The binder covered a patch of β-strands and adjoining loops on a DUF4926 domain-containing protein from Methylobacterium, a surface where glutamates and aspartates lay among valine, leucine, alanine and tryptophan residues. The binder was a nanobody, and each variant was made from, and compared with, the best design so far, here called the template. All structures and outcomes were computed, and none was confirmed by experiment.

Target sequence: MVVDSRSPADRAPTGTAFRELDRVRTLAEVIGEDGERVPVGSTGTIVAVWGAGAAFDVEFTRPVEALAAIAPEDLVLVERAGA

Starting nanobody: QVQLVESGGGLVQAGGSLRLSCAASGFISPERRIGWYRQAPGKQRELVAAIYSNGYIKYADFVKGRFTISRGNAKNTVYLQMNSLSVEDTAVYYCATREFDYERGRIIRYWGQGTQVTVSS

Backbone model:
Amino acid sequence: MVVDSRSPADRAPTGTAFRELDRVRTLAEVIGEDGERVPVGSTGTIVAVWGAGAAFDVEFTRPVEALAAIAPEDLVLVERAGA
Amino acid sequence: QVQLVESGGGLVQAGGSLRLSCAASGFISPERRIGWYRQAPGKQRELVAAIYSNGYIKYADFVKGRFTISRGNAKNTVYLQMNSLSVEDTAVYYCATREFDYERGRIIRYWGQGTQVTVSS
């Protein structure tokens, strides 16, 4: 069970769950599965959802090819799959 | 318990083809990522290709259309068709999968034992 003690203004709007094949941008530098350094602001595609949304596998292609598992707090939506 | 077994490696002349197979057992969902990696002597292991249950496929840039990753009719088997092989493709090829370890709260990568591919000039 996760307790969220943030104020009313701190929560993201309801319904901002990421889905497979969404395009997303990382809000932080991430380290890929094999040690690749993926710069902040890089965009990628969600390819797997783990732990009921606790982490998302994101495949990046530019500027660095990498697979990284990223928490939803470090992602923003760029383009919804099937939009 | 997850187990991955590679097969199909061997000696082939440059320009030739090989088809590698990865058989998964131990209750892996066919919906999980299966990736092919390779490691040449003295080099780091590198991704070759990966296939996800949602149909997403990733190839490393060096593949350049020469290899094709696919799933078999039994969804616990993944293939790597390798065409136009060159000496630079000589390596041990591994398959691997990723799984979320709920007890540890992290993703763990499971590896097969590898299959040798040797390309002669």

Residues are numbered sequentially along each chain, not by an antibody scheme. In the starting model, R33 of CDR1 formed a salt bridge with target E59. In CDR2, Y52 and Y56 lay against target V47 and E59, while N54 reached target E20. From CDR3, F100 and I107 rested on target W50, and R98 and R109 paired with acidic residues around target E33.

The variant N54->T/R98->Y ranked far worse than the starting design, which remained the template. N54 had hydrogen-bonded to target E20 and the backbone of V47, and R98 had formed salt bridges with target E33 and D57. The variant could not be placed reliably, so its contacts were unknown. Losing a positive charge between carboxylates was a plausible cost, although the effects of the two mutations could not be separated.

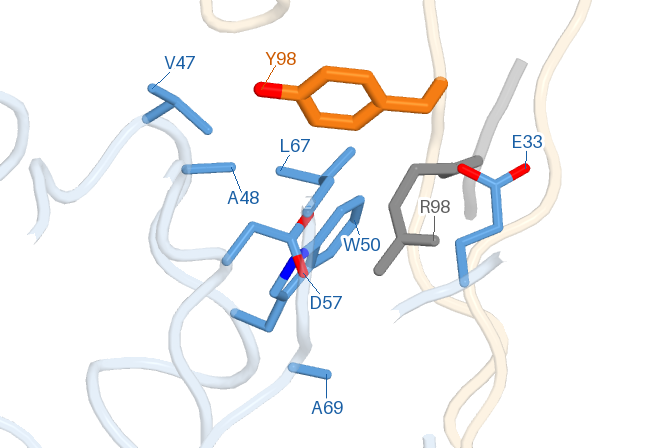
R98->Y is shown near target E33, D57 and L67, with the old side chain in gray, the new one in orange and target residues in blue. The close-ups each come from a single predicted structure, whose polar contacts are dashed; the discussion ignores those that don't recur across predictions.

With F100->W, the modelled interaction became stronger. The phenylalanine in CDR3 had lain against target W50 and G51; tryptophan kept those contacts and extended to A54 and A55. Elsewhere, binder N54 gained contact with target L21. The larger indole probably covered more of a surface left accessible by small glycine and alanine residues. This variant became the template.

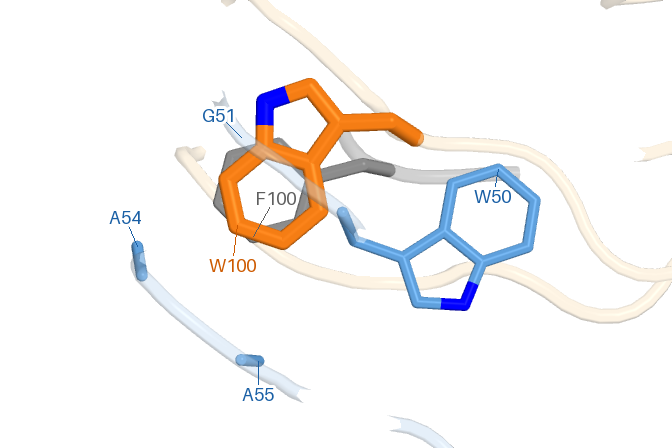
F100->W is shown with target W50, G51, A54 and A55.

K58->Y was disfavored by the calculation and was not retained. In the template, this CDR2 lysine only grazed target E59, F60, T61 and E65. Tyrosine settled against E59, T61 and E65 and hydrogen-bonded to E65, so the added contacts did not explain the result. Removing a positive charge near these glutamates may have outweighed them.

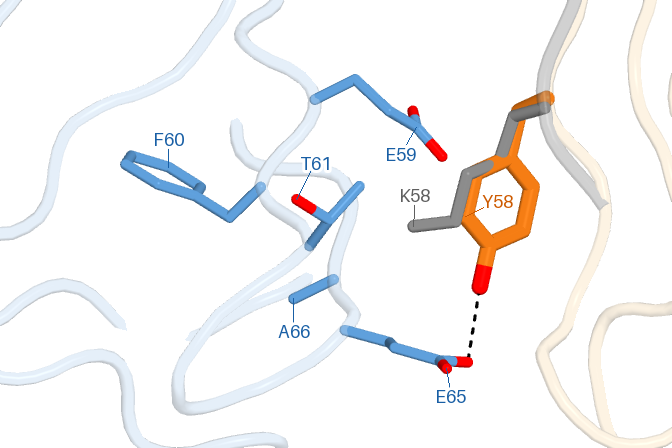
K58->Y is shown beside target E59, F60, T61 and E65.

S29->Y/I107->E left the ranking essentially unchanged, and the template was kept. In CDR1, S29 had brushed target W50, whereas tyrosine found no stable partner. In CDR3, I107 had rested on target W50, and glutamate only skimmed A69. Binder R32 came into contact with W50, which may have offset the loss of the isoleucine.

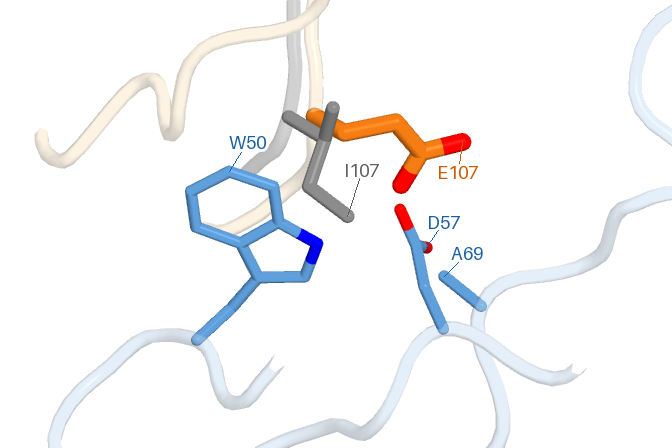
I107->E is shown with target W50, D57 and A69.

The Y52->E variant was expected to be a weaker binder and was set aside. The CDR2 tyrosine had lain across target V47 and E59 and hydrogen-bonded to E59, while glutamate made only marginal contact with target L67. Binder R33 also lost its salt bridge to E59, and binder N54 lost its hold on target E20. A carboxylate was probably a poor substitute for a ring that could both cover a valine and donate a hydrogen bond to an acid.

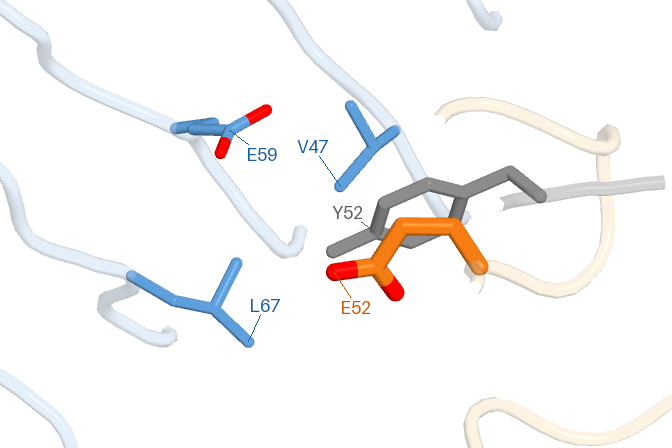
Y52->E is shown with target V47, E59 and L67.

The calculation strongly disfavored N54->Y/R98->Y, leaving the template as it was. N54 had contacted target E20, L21 and the V47 backbone, and R98 had bridged target E33 and D57 while leaning on L67. No dependable arrangement emerged for the variant. Tyrosine might have been too bulky at the first site and could not supply the charge at the second, but neither mutation was tested alone.

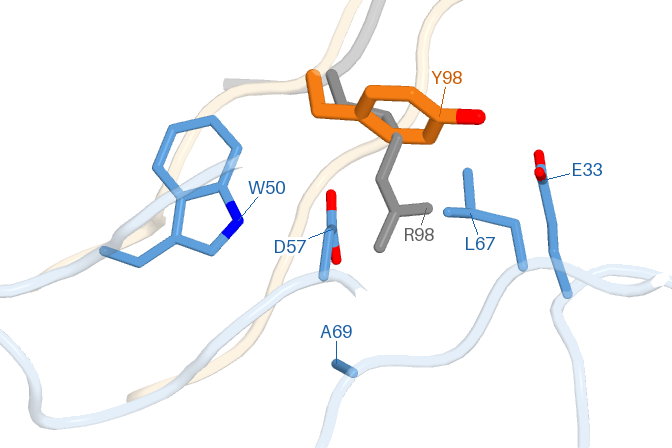
R98->Y is shown among target E33, W50, D57 and L67.

Y52->V ranked worse and was not carried forward. Valine scarcely reached target V47 and offered nothing in place of the tyrosine's packing and hydrogen bond with target E59. Nearby, binder N54 lost its packing against target E20 and its bond to the V47 backbone. Because valine is uncharged, the result suggested that position 52 needed the reach or hydroxyl of tyrosine, beyond simply avoiding a negative charge.

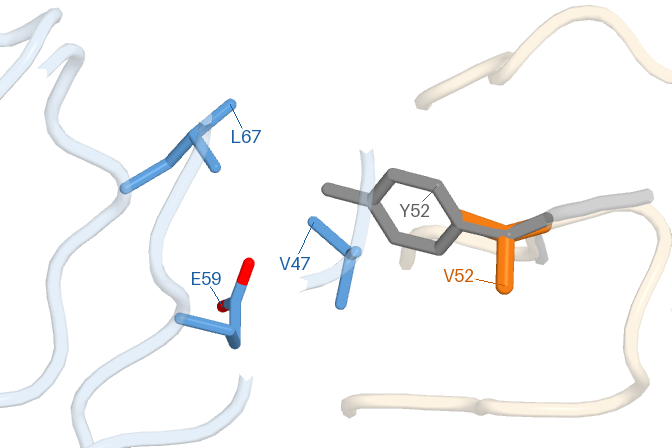
Y52->V is shown beside target V47, E59 and L67.

The modelled interaction weakened with W100->L, so tryptophan stayed. Leucine still lay against target W50 but gave up G51, A54 and A55. Binder Y102 picked up the contact with G51, while binder I107 and N54 lost contact with target W50 and L21, respectively. As with the comparison to phenylalanine, the breadth of the side chain appeared to matter more than hydrophobicity alone.

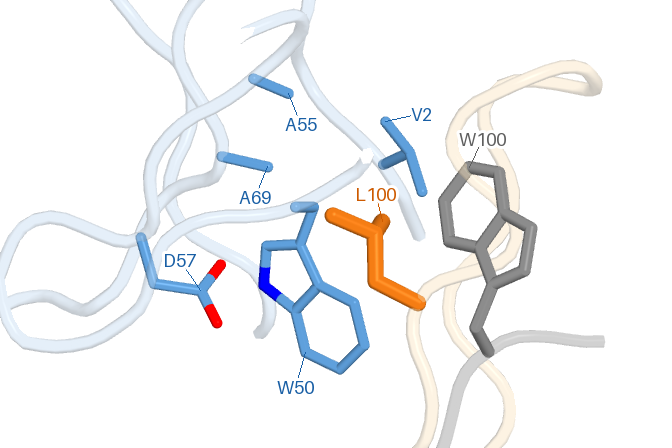
W100->L is shown near target W50, A55 and D57, with the old binder superimposed on the new pose.

Y52->W/R109->H was expected to be a weaker binder than the template and was dropped. Tryptophan at 52 contacted target V47 and L67 but lacked the tyrosine's hydrogen bond to E59, and binder R33 lost its salt bridge to that residue. In CDR3, histidine touched and hydrogen-bonded to target E33, where arginine had formed salt bridges with E33 and D34. Either loss of polar pairing could have contributed.

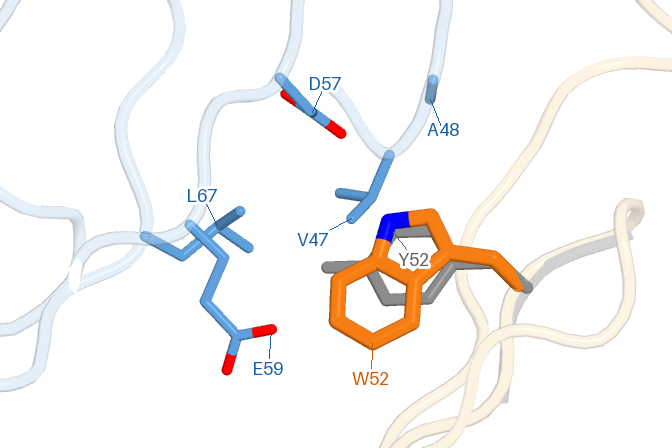
Y52->W is shown with target V47, E59 and L67, with the old binder overlaid on the new pose.

N54->Q/W100->H ranked far worse, and the template was unchanged. The modelled complex was too uncertain for new contacts to be assigned. Glutamine lengthened a side chain that had fitted between target E20 and the V47 backbone, and histidine put a smaller, more polar ring where tryptophan had covered target W50, G51, A54 and A55. The variant may thus have disturbed CDR2 and CDR3 together.

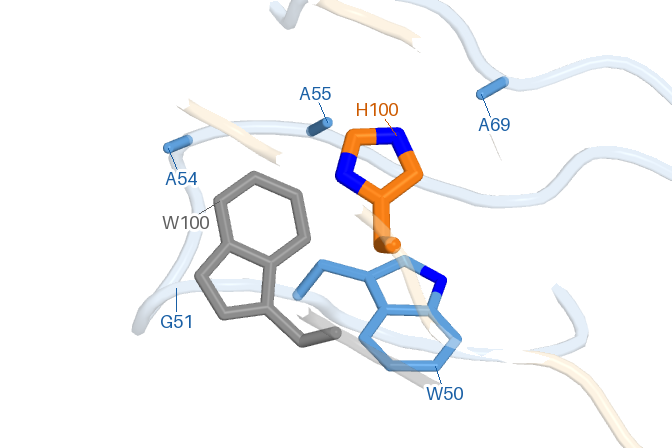
W100->H is shown with target W50, G51, A54 and A55.

The Y56->D/R98->S variant was heavily disfavored by the calculation and was discarded. Y56 in CDR2 had covered target L21, T45, V47 and E59, and R98 had paired with target E33 and D57; the variant had no reliable placement. Together the mutations removed large side chains and made the binder more negative, which probably suited this acidic surface poorly.

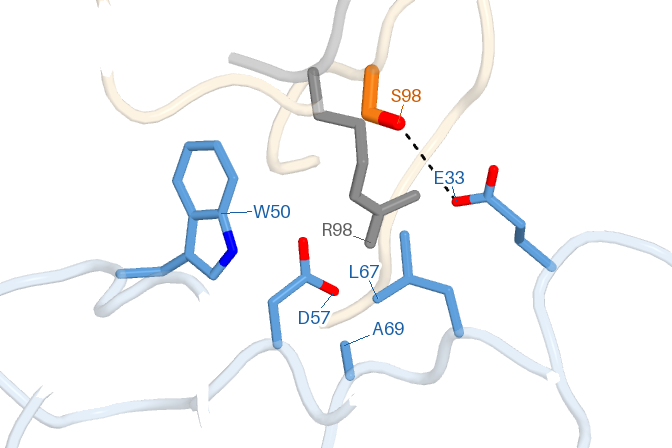
R98->S is shown near target E33, D57 and L67.

With R32->Y/K58->H, the modelled interaction became much stronger, and this variant became the template. R32 in CDR1 had lacked a stable partner, and tyrosine only brushed target W50. At 58, the glancing lysine gave way to a histidine that lay against target E59 and L67 and hydrogen-bonded to E59. The surrounding contacts also changed. Binder R33 left target E59 and L67 and paired with D57, binder E31 bonded to the backbone of target G51, and framework L47 made a backbone hydrogen bond with target D34. Binder Y52 lost its bond to E59. A compact imidazole may have fitted beside E59 better than lysine or tyrosine, but the gain could be assigned only to the pair of mutations.

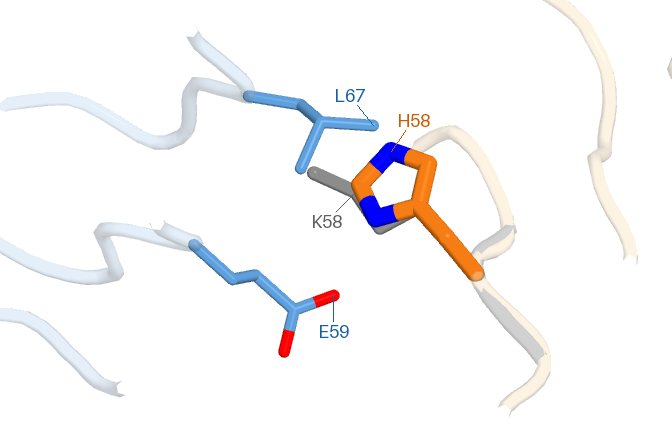
K58->H is shown with target E59 and L67, with the old binder superimposed on the new pose.

E31->Y/N54->I was expected to be a much weaker binder and was not kept. E31 in CDR1 had rested on target W50 and bonded to the G51 backbone, whereas tyrosine made no lasting contact. Isoleucine touched target L21 and V47, but its side chain could not reproduce the asparagine's hydrogen bonds. The binder shifted, losing the links from its R33 to target D57 and from its L47 to target D34. The original polar contacts may have helped to set its orientation.

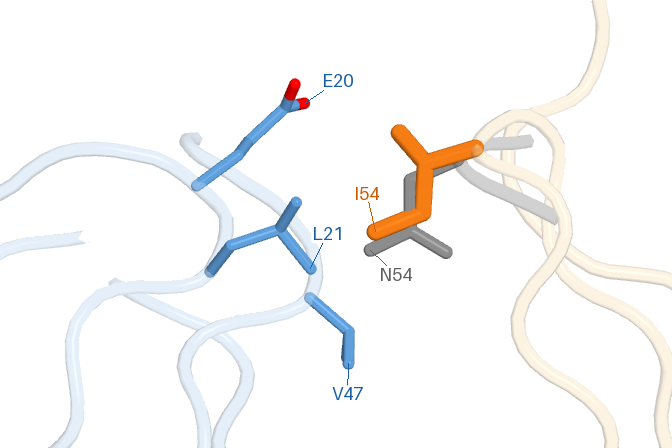
N54->I is shown with target E20, L21 and V47, with the old binder overlaid on the new pose.

The calculation strongly disfavored E31->R/Y102->P, so the template stood. Arginine at 31 formed a salt bridge with target E20 in place of the glutamate's contacts with W50 and G51. Binder R33 and L47 again lost their bonds to target D57 and D34, and binder Y52 left target W50. Neither residue at 102 held a steady contact, although proline could have altered the shape of CDR3. The new salt bridge evidently did not compensate.

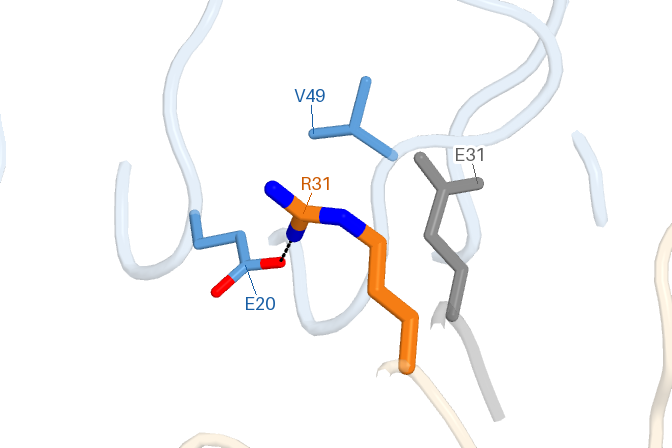
E31->R is shown with target E20 and V49, with the old binder superimposed on the new pose.

Y56->W/E99->K ranked far worse than the template and was set aside. Y56 had contacted target V47 and hydrogen-bonded to E59; tryptophan lay against L21 and V47 instead. Binder N54, H58 and D61 also lost packing against target E20, E59 and E65, respectively. Position 99 in CDR3 only grazed target W50 with either residue. The visible losses therefore centered on CDR2, though an effect of the charge reversal could not be excluded.

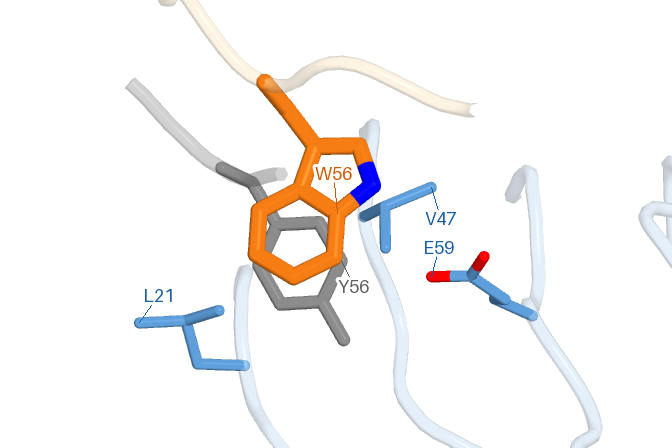
Y56->W is shown beside target L21, V47 and E59.

R33->M/I108->T was favored by the calculation and became the template. R33 had formed salt bridges with target E33 and D57 and leaned on W50, and methionine kept only the W50 contact. Position 108 in CDR3 had no stable partner before or after, while binder R109 gained a salt bridge with target E33. Since binder R98 also paired with E33 and D57, the charge at 33 may have been dispensable, although an indirect contribution from threonine remained possible.

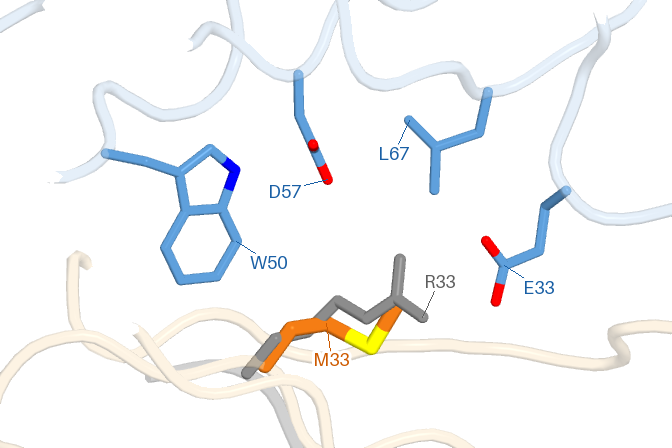
R33->M is shown with target E33, W50, D57 and L67.

The modelled interaction became far weaker with M33->Y/R98->Y, which was not retained. M33 had lain against target W50, and R98 had supplied salt bridges to target E33 and D57. As with every other replacement of R98, no trustworthy placement was found. That pattern pointed to the arginine, but each case included a second mutation, and here tyrosine at 33 might also have crowded W50.

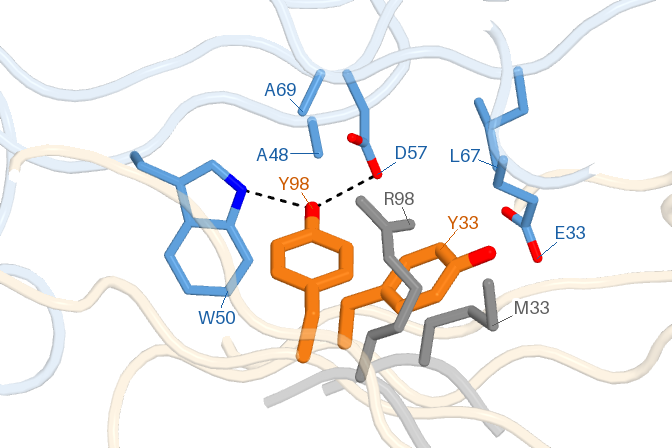
M33->Y/R98->Y is shown among target E33, W50, D57 and L67.

E31->L/Y56->S ranked far worse and left the template in place. Leucine kept neither the glutamate's contact with target W50 nor its bond to the G51 backbone. Serine still touched target V47 but no longer engaged E59. Binder Y32 gained contacts with target E20 and A48, while binder Y52 lost W50. Both mutations removed hydrogen bonding, and either could have accounted for the decline.

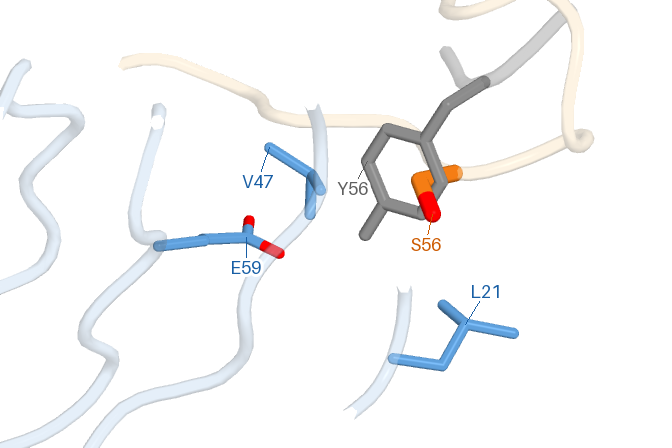
Y56->S is shown with target L21, V47 and E59.

The best design overall was R32->Y/R33->M/K58->H/F100->W/I108->T. It ranked far better than the starting nanobody, and its interface was predicted with confidence.

Final nanobody: QVQLVESGGGLVQAGGSLRLSCAASGFISPEYMIGWYRQAPGKQRELVAAIYSNGYIHYADFVKGRFTISRGNAKNTVYLQMNSLSVEDTAVYYCATREWDYERGRITRYWGQGTQVTVSS

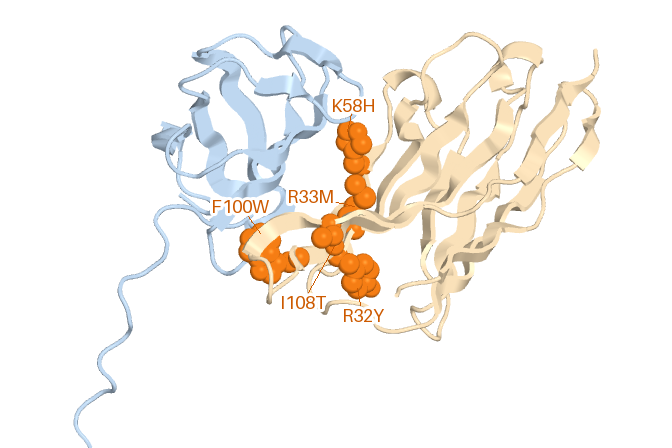
The whole final complex is shown with the target in pale blue, the binder in pale orange and the side chains that differ from the start as orange spheres.

Taken together, the predictions favored a binder that surrounded target W50 with packing contacts and gave the neighboring acids well-placed polar partners. Single mutations gave the clearest evidence, for a broad tryptophan at 100 over target W50, G51 and A54, and for tyrosine at 52, which in the final model covered target V47, A48 and W50 and hydrogen-bonded to D57. Paired mutations supported, less directly, arginine at 98 between target E33 and D57, asparagine at 54 for target E20 and the V47 backbone, and tyrosine at 56 with histidine at 58 for target E59. They likewise supported glutamate at 31 for the target G51 backbone and methionine at 33 against W50. Binder R109 and framework Y37 and L47 completed the contacts around target E33 and D34.

The calculation disfavored smaller side chains at 52 and 100, tyrosine at 58, and every combination that replaced binder E31, N54, Y56 or R98. Neither extra bulk nor extra positive charge was dependably rewarded on this acidic surface; the favored side chains were those whose length and hydrogen bonding matched a particular target partner.